Engineer: A lone tryptophan sits in this site, amid methionine-rich strands of a DUF3617 domain-containing protein from Henriciella. The target sequence is: MRLKTLAAATALTLFLGGTAAAQGLSVQPGEWRTESRMTGTMQAQGMSMNLPGQTHSSTQCISEEDATFSPDQLAEDGCTTSNVQSTDDSISFDLTCTQQGATINGSMKVSASDGGKTVDGTMNLNGSVPGGGKLDMKGDFSGSHVGACSS

The starting design is a two-helix minibinder: SEKEEKLEALRAMRDAMKRFISVFAKALESLAKKGGPMFVPFALPFFQPLAQLVELLEEAVEEAEEE

Computed backbone of the complex, before any changes:
Amino acid sequence: MRLKTLAAATALTLFLGGTAAAQGLSVQPGEWRTESRMTGTMQAQGMSMNLPGQTHSSTQCISEEDATFSPDQLAEDGCTTSNVQSTDDSISFDLTCTQQGATINGSMKVSASDGGKTVDGTMNLNGSVPGGGKLDMKGDFSGSHVGACSS
Amino acid sequence: SEKEEKLEALRAMRDAMKRFISVFAKALESLAKKGGPMFVPFALPFFQPLAQLVELLEEAVEEAEEE
Repeated sequence: MRLKTLAAATALTLFLGGTAAAQGLSVQPGEWRTESRMTGTMQAQGMSMNLPGQTHSSTQCISEEDATFSPDQLAEDGCTTSNVQSTDDSISFDLTCTQQGATINGSMKVSASDGGKTVDGTMNLNGSVPGGGKLDMKGDFSGSHVGACSS
Repeated sequence: SEKEEKLEALRAMRDAMKRFISVFAKALESLAKKGGPMFVPFALPFFQPLAQLVELLEEAVEEAEEE
């Protein structure tokens, strides 16, 4: 028996299944109504001020192409995303943007419910500039799918 | 002096606010182009108060400089 063993040493390298990239958050396309609130403070050289609380409402049409959010695509032009975590119906991430020495660090958490027809979330933002200027802001938001886009 | 210190602080506040607006506008542009325009309305309320306040700070600085 001199037939060589077929060297089928197939080293199945299954290491390609590393950490899965974070998925986006998907919602139902159509017309959406949103509401948000924010508060904040700013400080510079021993002076501080409170930003007045703001509430904002808007309506927008969301196409199928725009109905999925992926924060990895925000990483350009001096912005970096990190700590991206997602489930089937939620996403959270951090964003850092820097321009000319000024830096903003933000975090966002968004949850979808009702089959992708409702969203709720929070956003926090901290900023700094050379010389000690600081900005702190926080807000919450919600949105609801209200129907088909009218145009 | 106290007057000079207040003027310096107002200028620092104005200048810092303008820089934050610039960075935030960049983040908002990136969100609108690539990340999901659905989320622009959620971030926009953070931008509007900064833009309004920079105008008020510029007026306050001008008034303090005239004194």

Analyst: Every structure and effect here comes from a prediction model, with no binding ever measured. Substitutions are in the binder, and the residues they touch are the target's. Each mutant is compared with the incumbent, the best design so far.

Engineer: Could E8->V/M38->L/A43->G/Q52->M wreck binding? Binder M38, early in helix 2, rests on target V27, W32 and I62 and hydrogen-bonds through its backbone to Q60. The others only graze the target.

Analyst: Binding is predicted to worsen. L38 moves to target D66 through F69, and G43 has no steady contact. Leaving the W32 patch may cost something, but no substitution is isolated.

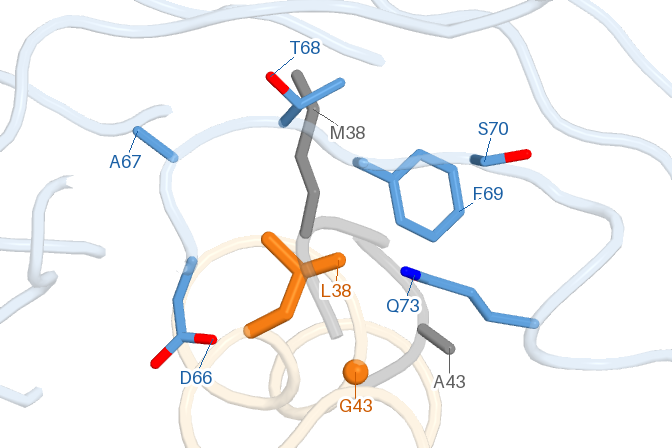
M38->L/A43->G near target D66, F69 and Q73, with old side chains gray, new ones orange and target residues blue. The close-ups each come from a single predicted structure, whose polar contacts are dashed; some don't hold up in repeat predictions, and the text doesn't count them.

Engineer: True or false: G36->L/L53->F outperforms the incumbent. G36, in the connecting loop, brushes target F69, and L53, in helix 2, touches L51.

Analyst: True, by prediction, and both carry forward. L36 packs against target F69 and F93, while F53 spans M49, L51 and P52. Both plausibly bury more nonpolar surface.

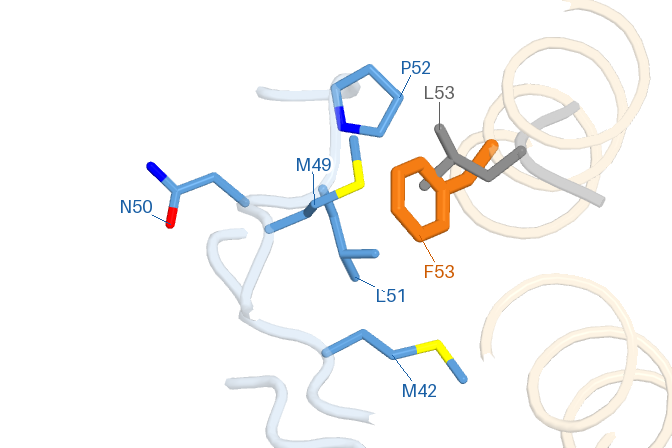
L53->F beside target M49, L51 and P52.

Engineer: Does A12->S/S22->A/M38->F/P41->A loosen the hold? A12 meets target Q45, S22 hydrogen-bonds to Q99, M38 now touches L25, V27 and F69, and P41 lies on Q60 and I62.

Analyst: Yes, the modelled hold is reduced. F38 reaches target V119, but A22 loses its hydrogen bond and A41 keeps only a backbone bond to Q60. Those losses may outweigh any gain.

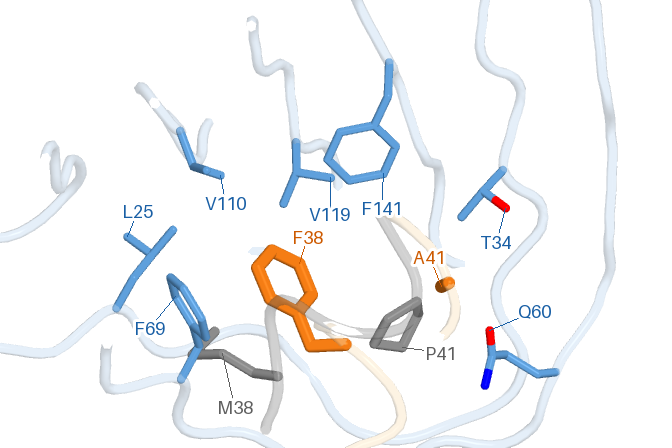
M38->F/P41->A near target Q60, F69 and V119.

Engineer: Should V23->T/F42->V/P45->K/L57->M worry me? V23 nestles among target C97, Q99, A102 and I104, and F42 among W32, T34, I62, V119 and F141. P45 touches H56, and L57 skims M49.

Analyst: Yes, predicted binding is far worse, with no reliable placement of the binder. Shrinking F42 and making position 23 polar could each undermine hydrophobic packing.

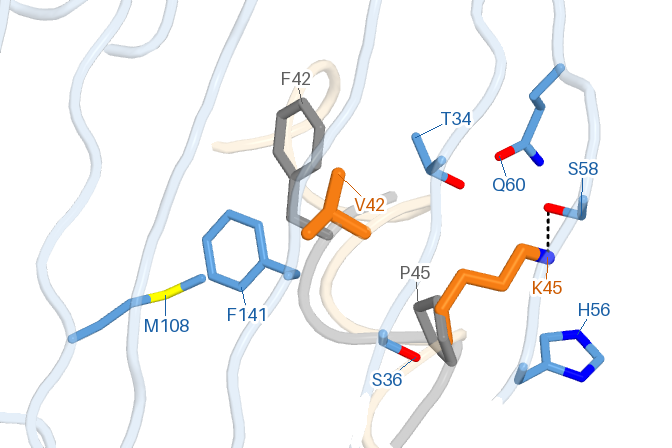
F42->V/P45->K with target T34, H56 and F141.

Engineer: Would M17->F/K33->N beat the incumbent? Both are in helix 1, M17 against target M42 and K33 just reaching D77.

Analyst: No, it is expected to fall far short. F17 adds target L51, N33 has no stable partner, and binder A16 and K26 lose contacts. The ring may crowd the interface, though the contacts hardly explain so large a drop.

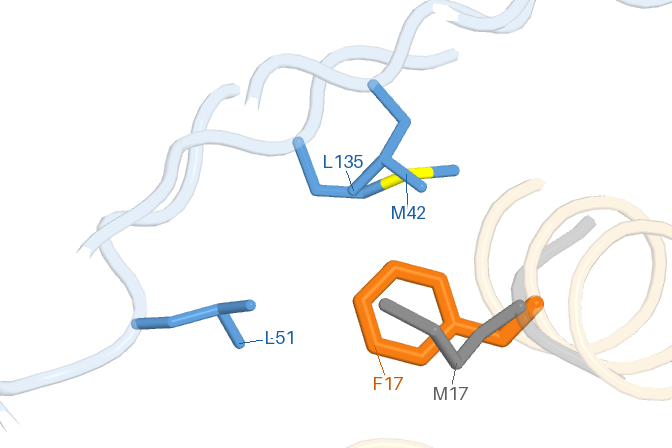
M17->F beside target M42, L51 and L135.

Engineer: Does L10->R/M13->L weaken the hold? L10 touches target M47, and M13 stretches across M42 to A44 and M47 to M49.

Analyst: Yes, severely in the model, which cannot dock it with confidence. A charge beside target M47 and a shorter, branched residue at 13 may both disrupt this nonpolar patch.

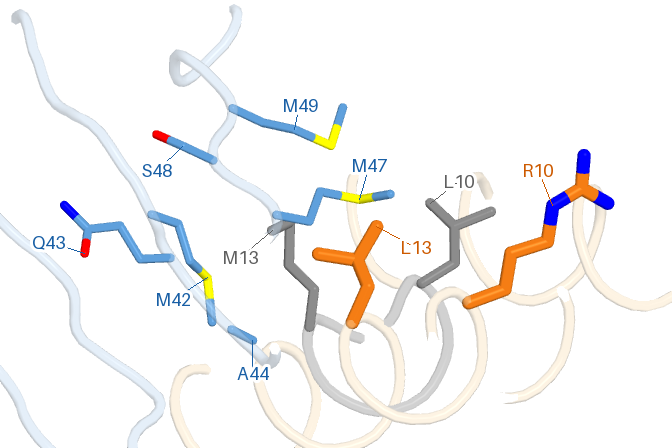
L10->R/M13->L laid onto the earlier pose, near target M42, M47 and M49.

Engineer: Is F20->Y/M38->F/P49->G/Q52->K a danger? F20 lies among target M42, I104, G127 to V129, K134 and L135. M38 touches L25, V27 and F69, P49 touches target M38, and Q52 has no steady partner.

Analyst: No, it should enhance binding, and all four stay. Y20 hydrogen-bonds to the target backbone at G127, S128, V129 and G133, likely because its hydroxyl suits that glycine-rich turn. F38 covers W32, I62, F69 and V119, K52 meets P52, and G49 makes only glancing contact.

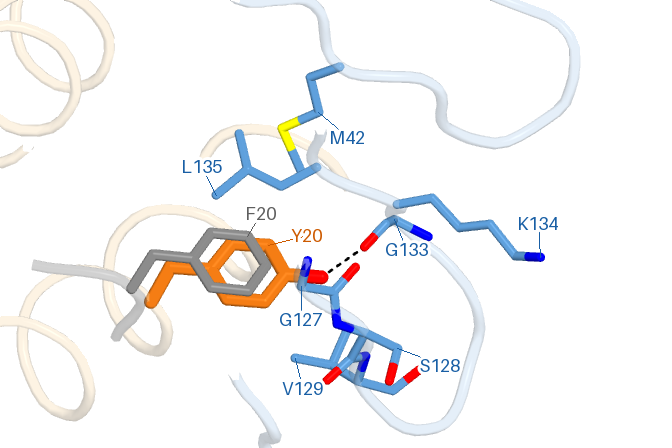
F20->Y with target G127, S128, V129 and G133.

Engineer: True or false: M13->F/Y20->D/A43->L/F46->I comes out ahead. M13 and Y20 sit as described, A43 grazes target M123, and F46 packs among target M38, M123, L125 and M137 to G139.

Analyst: False, it is predicted to underperform, and the binder shifts. D20 retains only target V129, I46 only M38 and M137, and F13 leaves M42. L43 adds little. The lost aromatic packing is a likely cause.

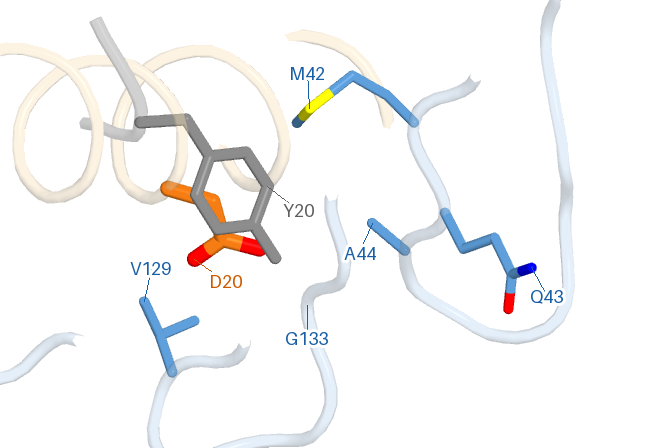
Y20->D near target V129 and G133, with the old binder laid onto the new pose.

Engineer: Does A16->H/M17->Y/P45->Q/L50->F reduce the hold? A16 skims target V129, M17 touches M42, P45 lies on S36, Q54 and H56, and L50 on L135 and M137.

Analyst: Yes, the computed hold is far weaker. Binder Q45 gains hydrogen bonds to target S36 and H56, but the pose moves and binder M13 loses M47 to M49. Added bulk at 16, 17 and 50 may push the helices out of place.

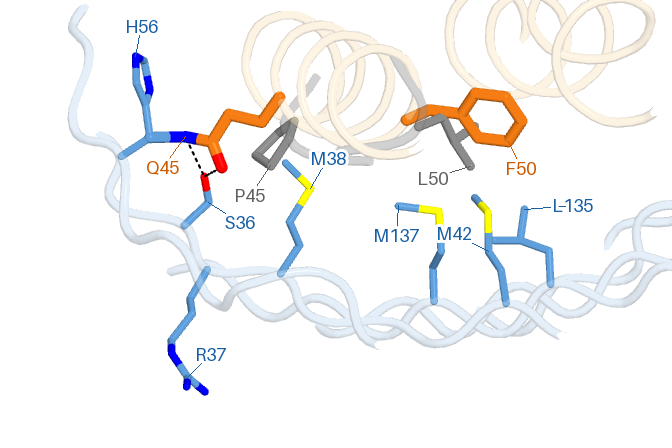
P45->Q/L50->F near target S36, H56, M42 and L135.

Engineer: Might E8->Q/F46->W spoil binding? E8 barely reaches target Q45, and F46 occupies its methionine-lined patch.

Analyst: No, predicted binding is about the same, so the incumbent stays. W46 keeps the old contacts and adds target N124, while Q8 remains peripheral. The patch apparently accepts either ring.

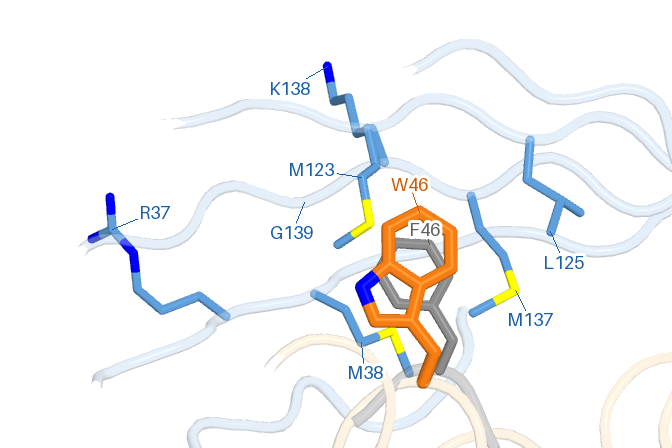
F46->W among target M38, M123 and M137.

Engineer: Would E8->V/L36->I/P37->V/F38->Q outperform it? Besides peripheral E8, L36 touches target F69 and L74, P37 touches D66, and F38 covers the W32 patch.

Analyst: No, the model has them roughly tied, and nothing is kept. I36 moves to target Q73, V37 makes a backbone bond to Q60, and Q38 hydrogen-bonds to Q73 and the T68 backbone. Polar contacts may offset the lost packing.

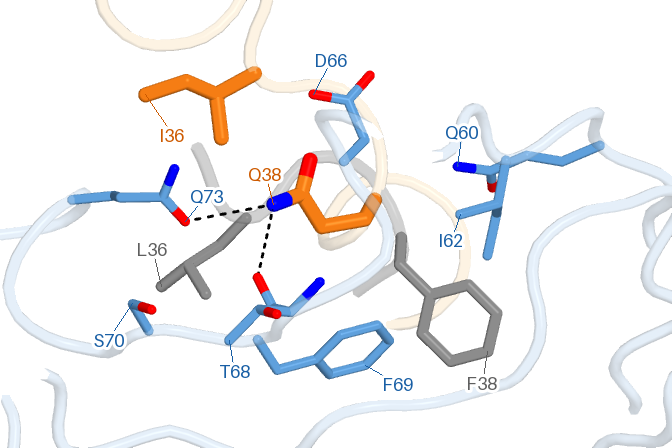
L36->I/F38->Q near target T68, F69 and Q73.

Engineer: Does K34->L/L56->M loosen the hold? K34, ending helix 1, touches target Q73 and forms a salt bridge with E76. L56 touches P52.

Analyst: No, the predicted hold becomes firmer, and both are kept. L34 packs against target D72, L74, T81 and F93, with a backbone bond to D72, while M56 stays on P52. Burying leucine may be worth more than an exposed salt bridge.

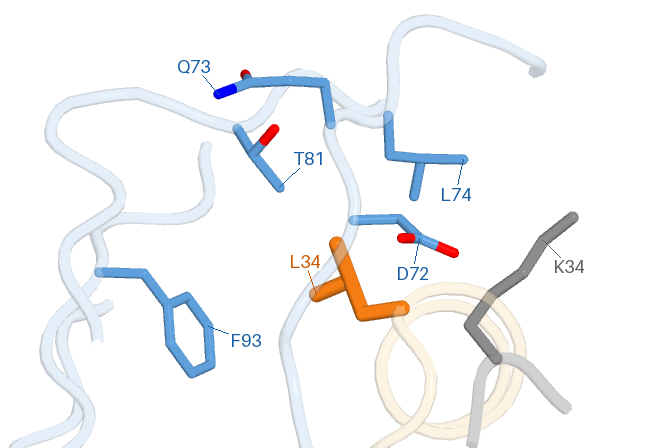
K34->L near target D72, L74, T81 and F93, with the old binder laid onto the new pose.

Engineer: Should I worry about M13->L/R19->K? M13 spans the target's M42 to M49 stretch, and R19 rests on V129.

Analyst: Yes, binding is expected to worsen. L13 keeps only target M42, K19 barely makes contact, and binder K6 and L10 lose M47. Methionine's flexible reach probably matters, since every mutant replacing it so far does worse.

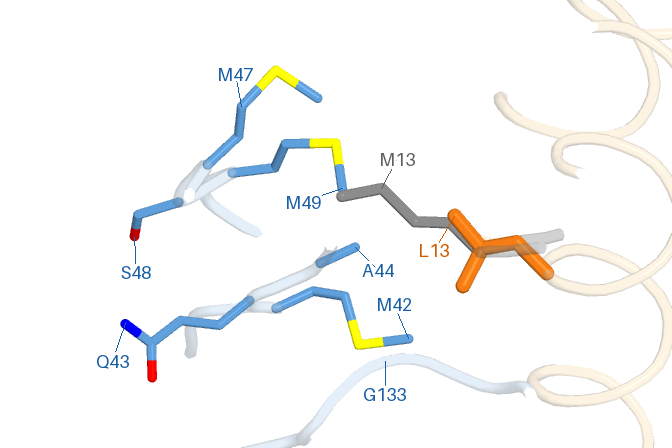
M13->L beside target M42, M47 and M49.

Engineer: True or false: Y20->F/S22->A beats the incumbent. Y20 hydrogen-bonds to the target's glycine-rich turn, and S22 to Q99.

Analyst: False, it underperforms in the prediction. F20 still packs there, but both positions lose their hydrogen bonds. The hydroxyls seem useful, though their shares cannot be separated.

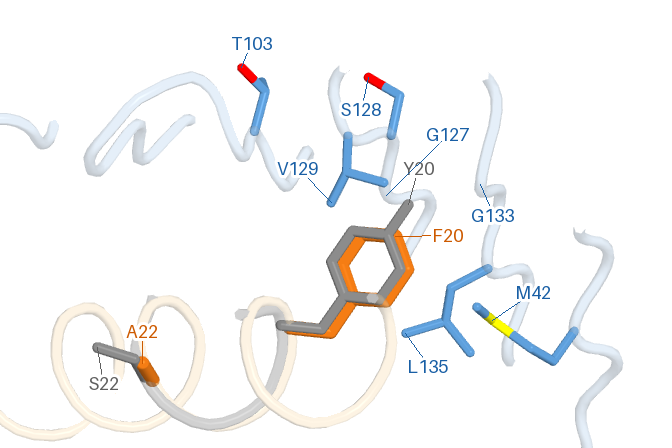
Y20->F/S22->A near target G127, S128, V129 and G133.

Engineer: Does E8->R/A12->E/A16->S/M17->A weaken the hold? Along helix 1, E8 and A12 brush target Q45, A16 skims M42, V129 and G133, and M17 packs on M42.

Analyst: No, the modelled hold strengthens, and all four carry forward. R8 rests on target Q45, E12 reaches A44 and G132, and S16 touches M42 and hydrogen-bonds to the G133 backbone. A17 nearly lets go, perhaps making room, which fits the poor showing of mutants with rings there.

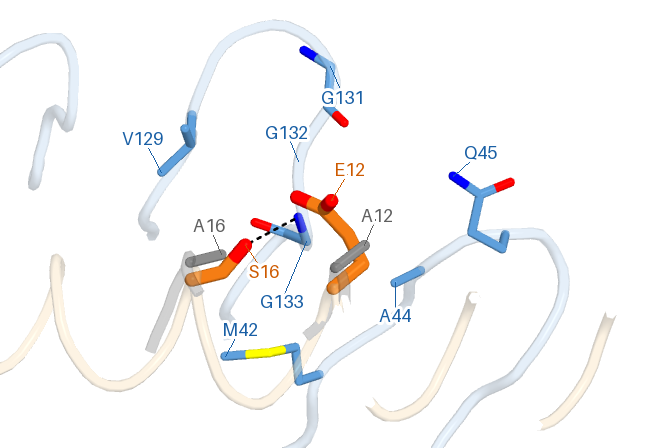
A12->E/A16->S near target A44, G132 and G133.

Engineer: Could F42->R/L57->P ruin binding? F42 sits against target T34, V119 and F141, and L57 against M49.

Analyst: Yes, predicted binding is far worse, and no trustworthy complex emerges. Arginine would bring charge into a largely nonpolar patch, and proline could break helix 2. Either might suffice.

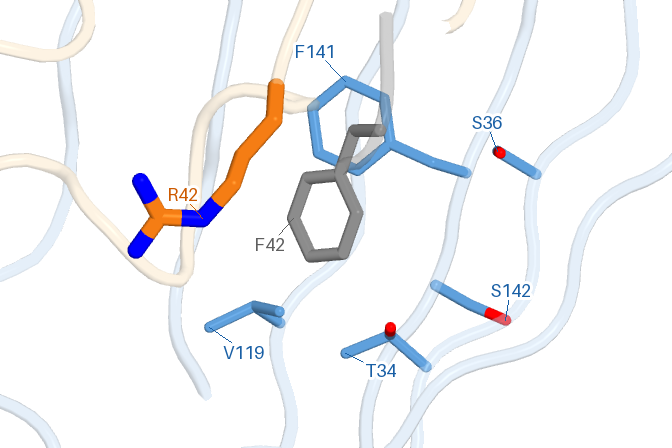
F42->R laid onto the earlier pose, near target T34, V119 and F141.

Engineer: Would F46->P/F53->M outperform the incumbent? F46 holds its usual patch, and F53 covers target M42, M49, L51 and P52.

Analyst: No, it is computed to be weaker. P46 retains only target M38 and M137, and M53 loses P52. Both probably cover too little surface, and proline may also strain the helix.

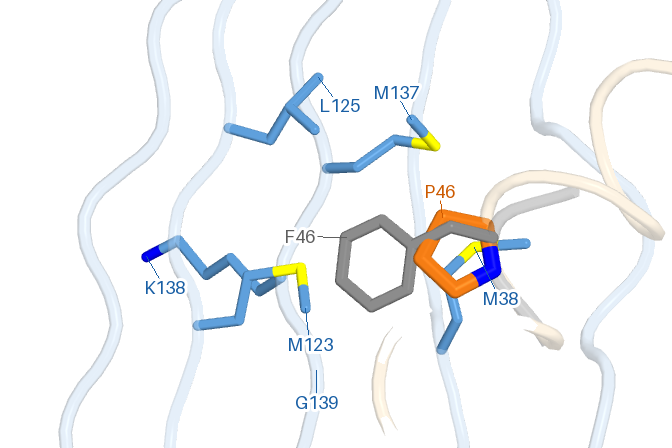
F46->P near target M38, M123 and M137.

Engineer: Does V23->I/Q48->D reduce the hold? V23 sits among target C97, Q99, A102 and I104, and Q48 touches Q54.

Analyst: No, the predicted hold is essentially unaffected, so the incumbent remains. I23 keeps the same partners, and D48 trades target Q54 for a hydrogen bond to H56. Both look like even exchanges.

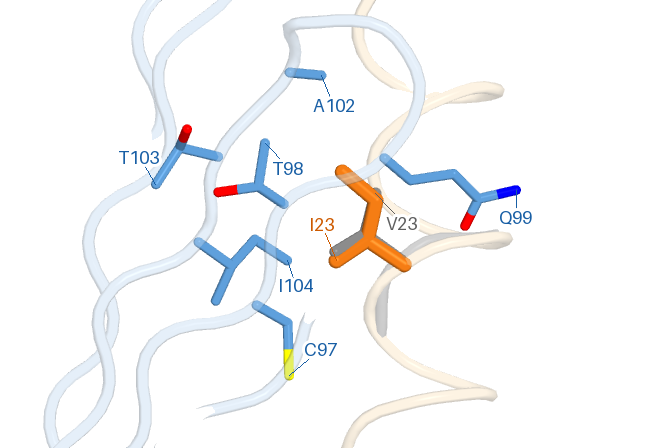
V23->I among target C97, Q99, A102 and I104.

Engineer: Is R19->T/K26->H/A43->K/F53->I cause for concern? R19 and K26 hydrogen-bond to the target backbone at Q100 and D77 respectively, and K26 also touches C79 and Q99. A43 meets M123, and F53 covers the patch around L51.

Analyst: Yes, binding is predicted to worsen sharply. T19 loses its bond, H26 loses target C79, K43 finds no lasting partner, and I53 keeps only L51. The losses probably add up.

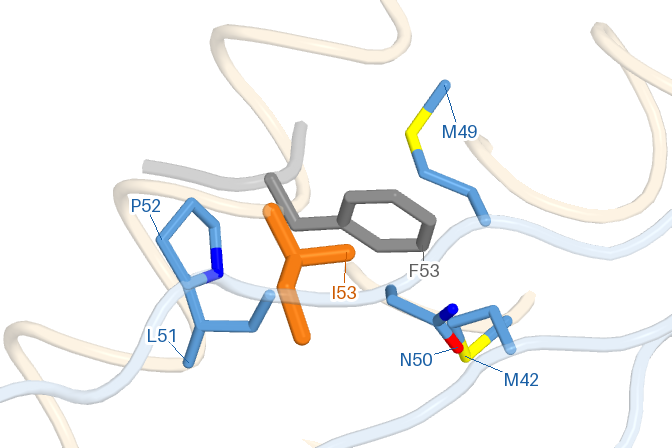
F53->I beside target M49, L51 and P52.

Engineer: Which design is best overall?

Analyst: The incumbent since E8->R/A12->E/A16->S/M17->A, with a confidently modelled interface and predicted binding far better than the start's. Its sequence is: SEKEEKLRALREMRDSAKRYISVFAKALESLAKLGLPFFVPFALPFFQGLAKFVEMLEEAVEEAEEE

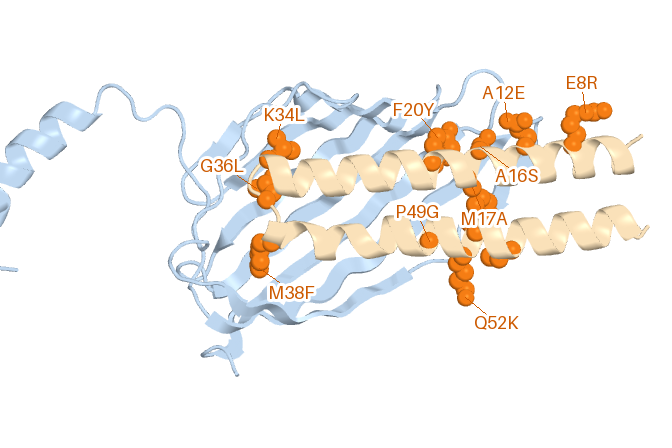
The final complex, with the target pale blue, the binder pale orange and side chains changed from the start as orange spheres.

Engineer: What does this target want from a binder?

Analyst: The predictions favor broad hydrophobic coverage edged with hydrogen bonds, though every substitution was judged in company. On helix 1, they favor methionine at 13 across target M42 to M49, small residues at 16 and 17, and valine or isoleucine at 23. Tyrosine at 20 and serines at 16 and 22 supply hydrogen bonds, and leucines at 34 and 36 pack near target F93. On helix 2, they favor phenylalanine at 42 against target F141, a large aromatic at 46 among the methionines, and phenylalanine at 53 over L51. Positions 8, 38 and 48 look more forgiving. The predictions argue against rings at 17, smaller side chains in place of the aromatics at 20, 42, 46 and 53, charges in the nonpolar patches, and new prolines within helix 2.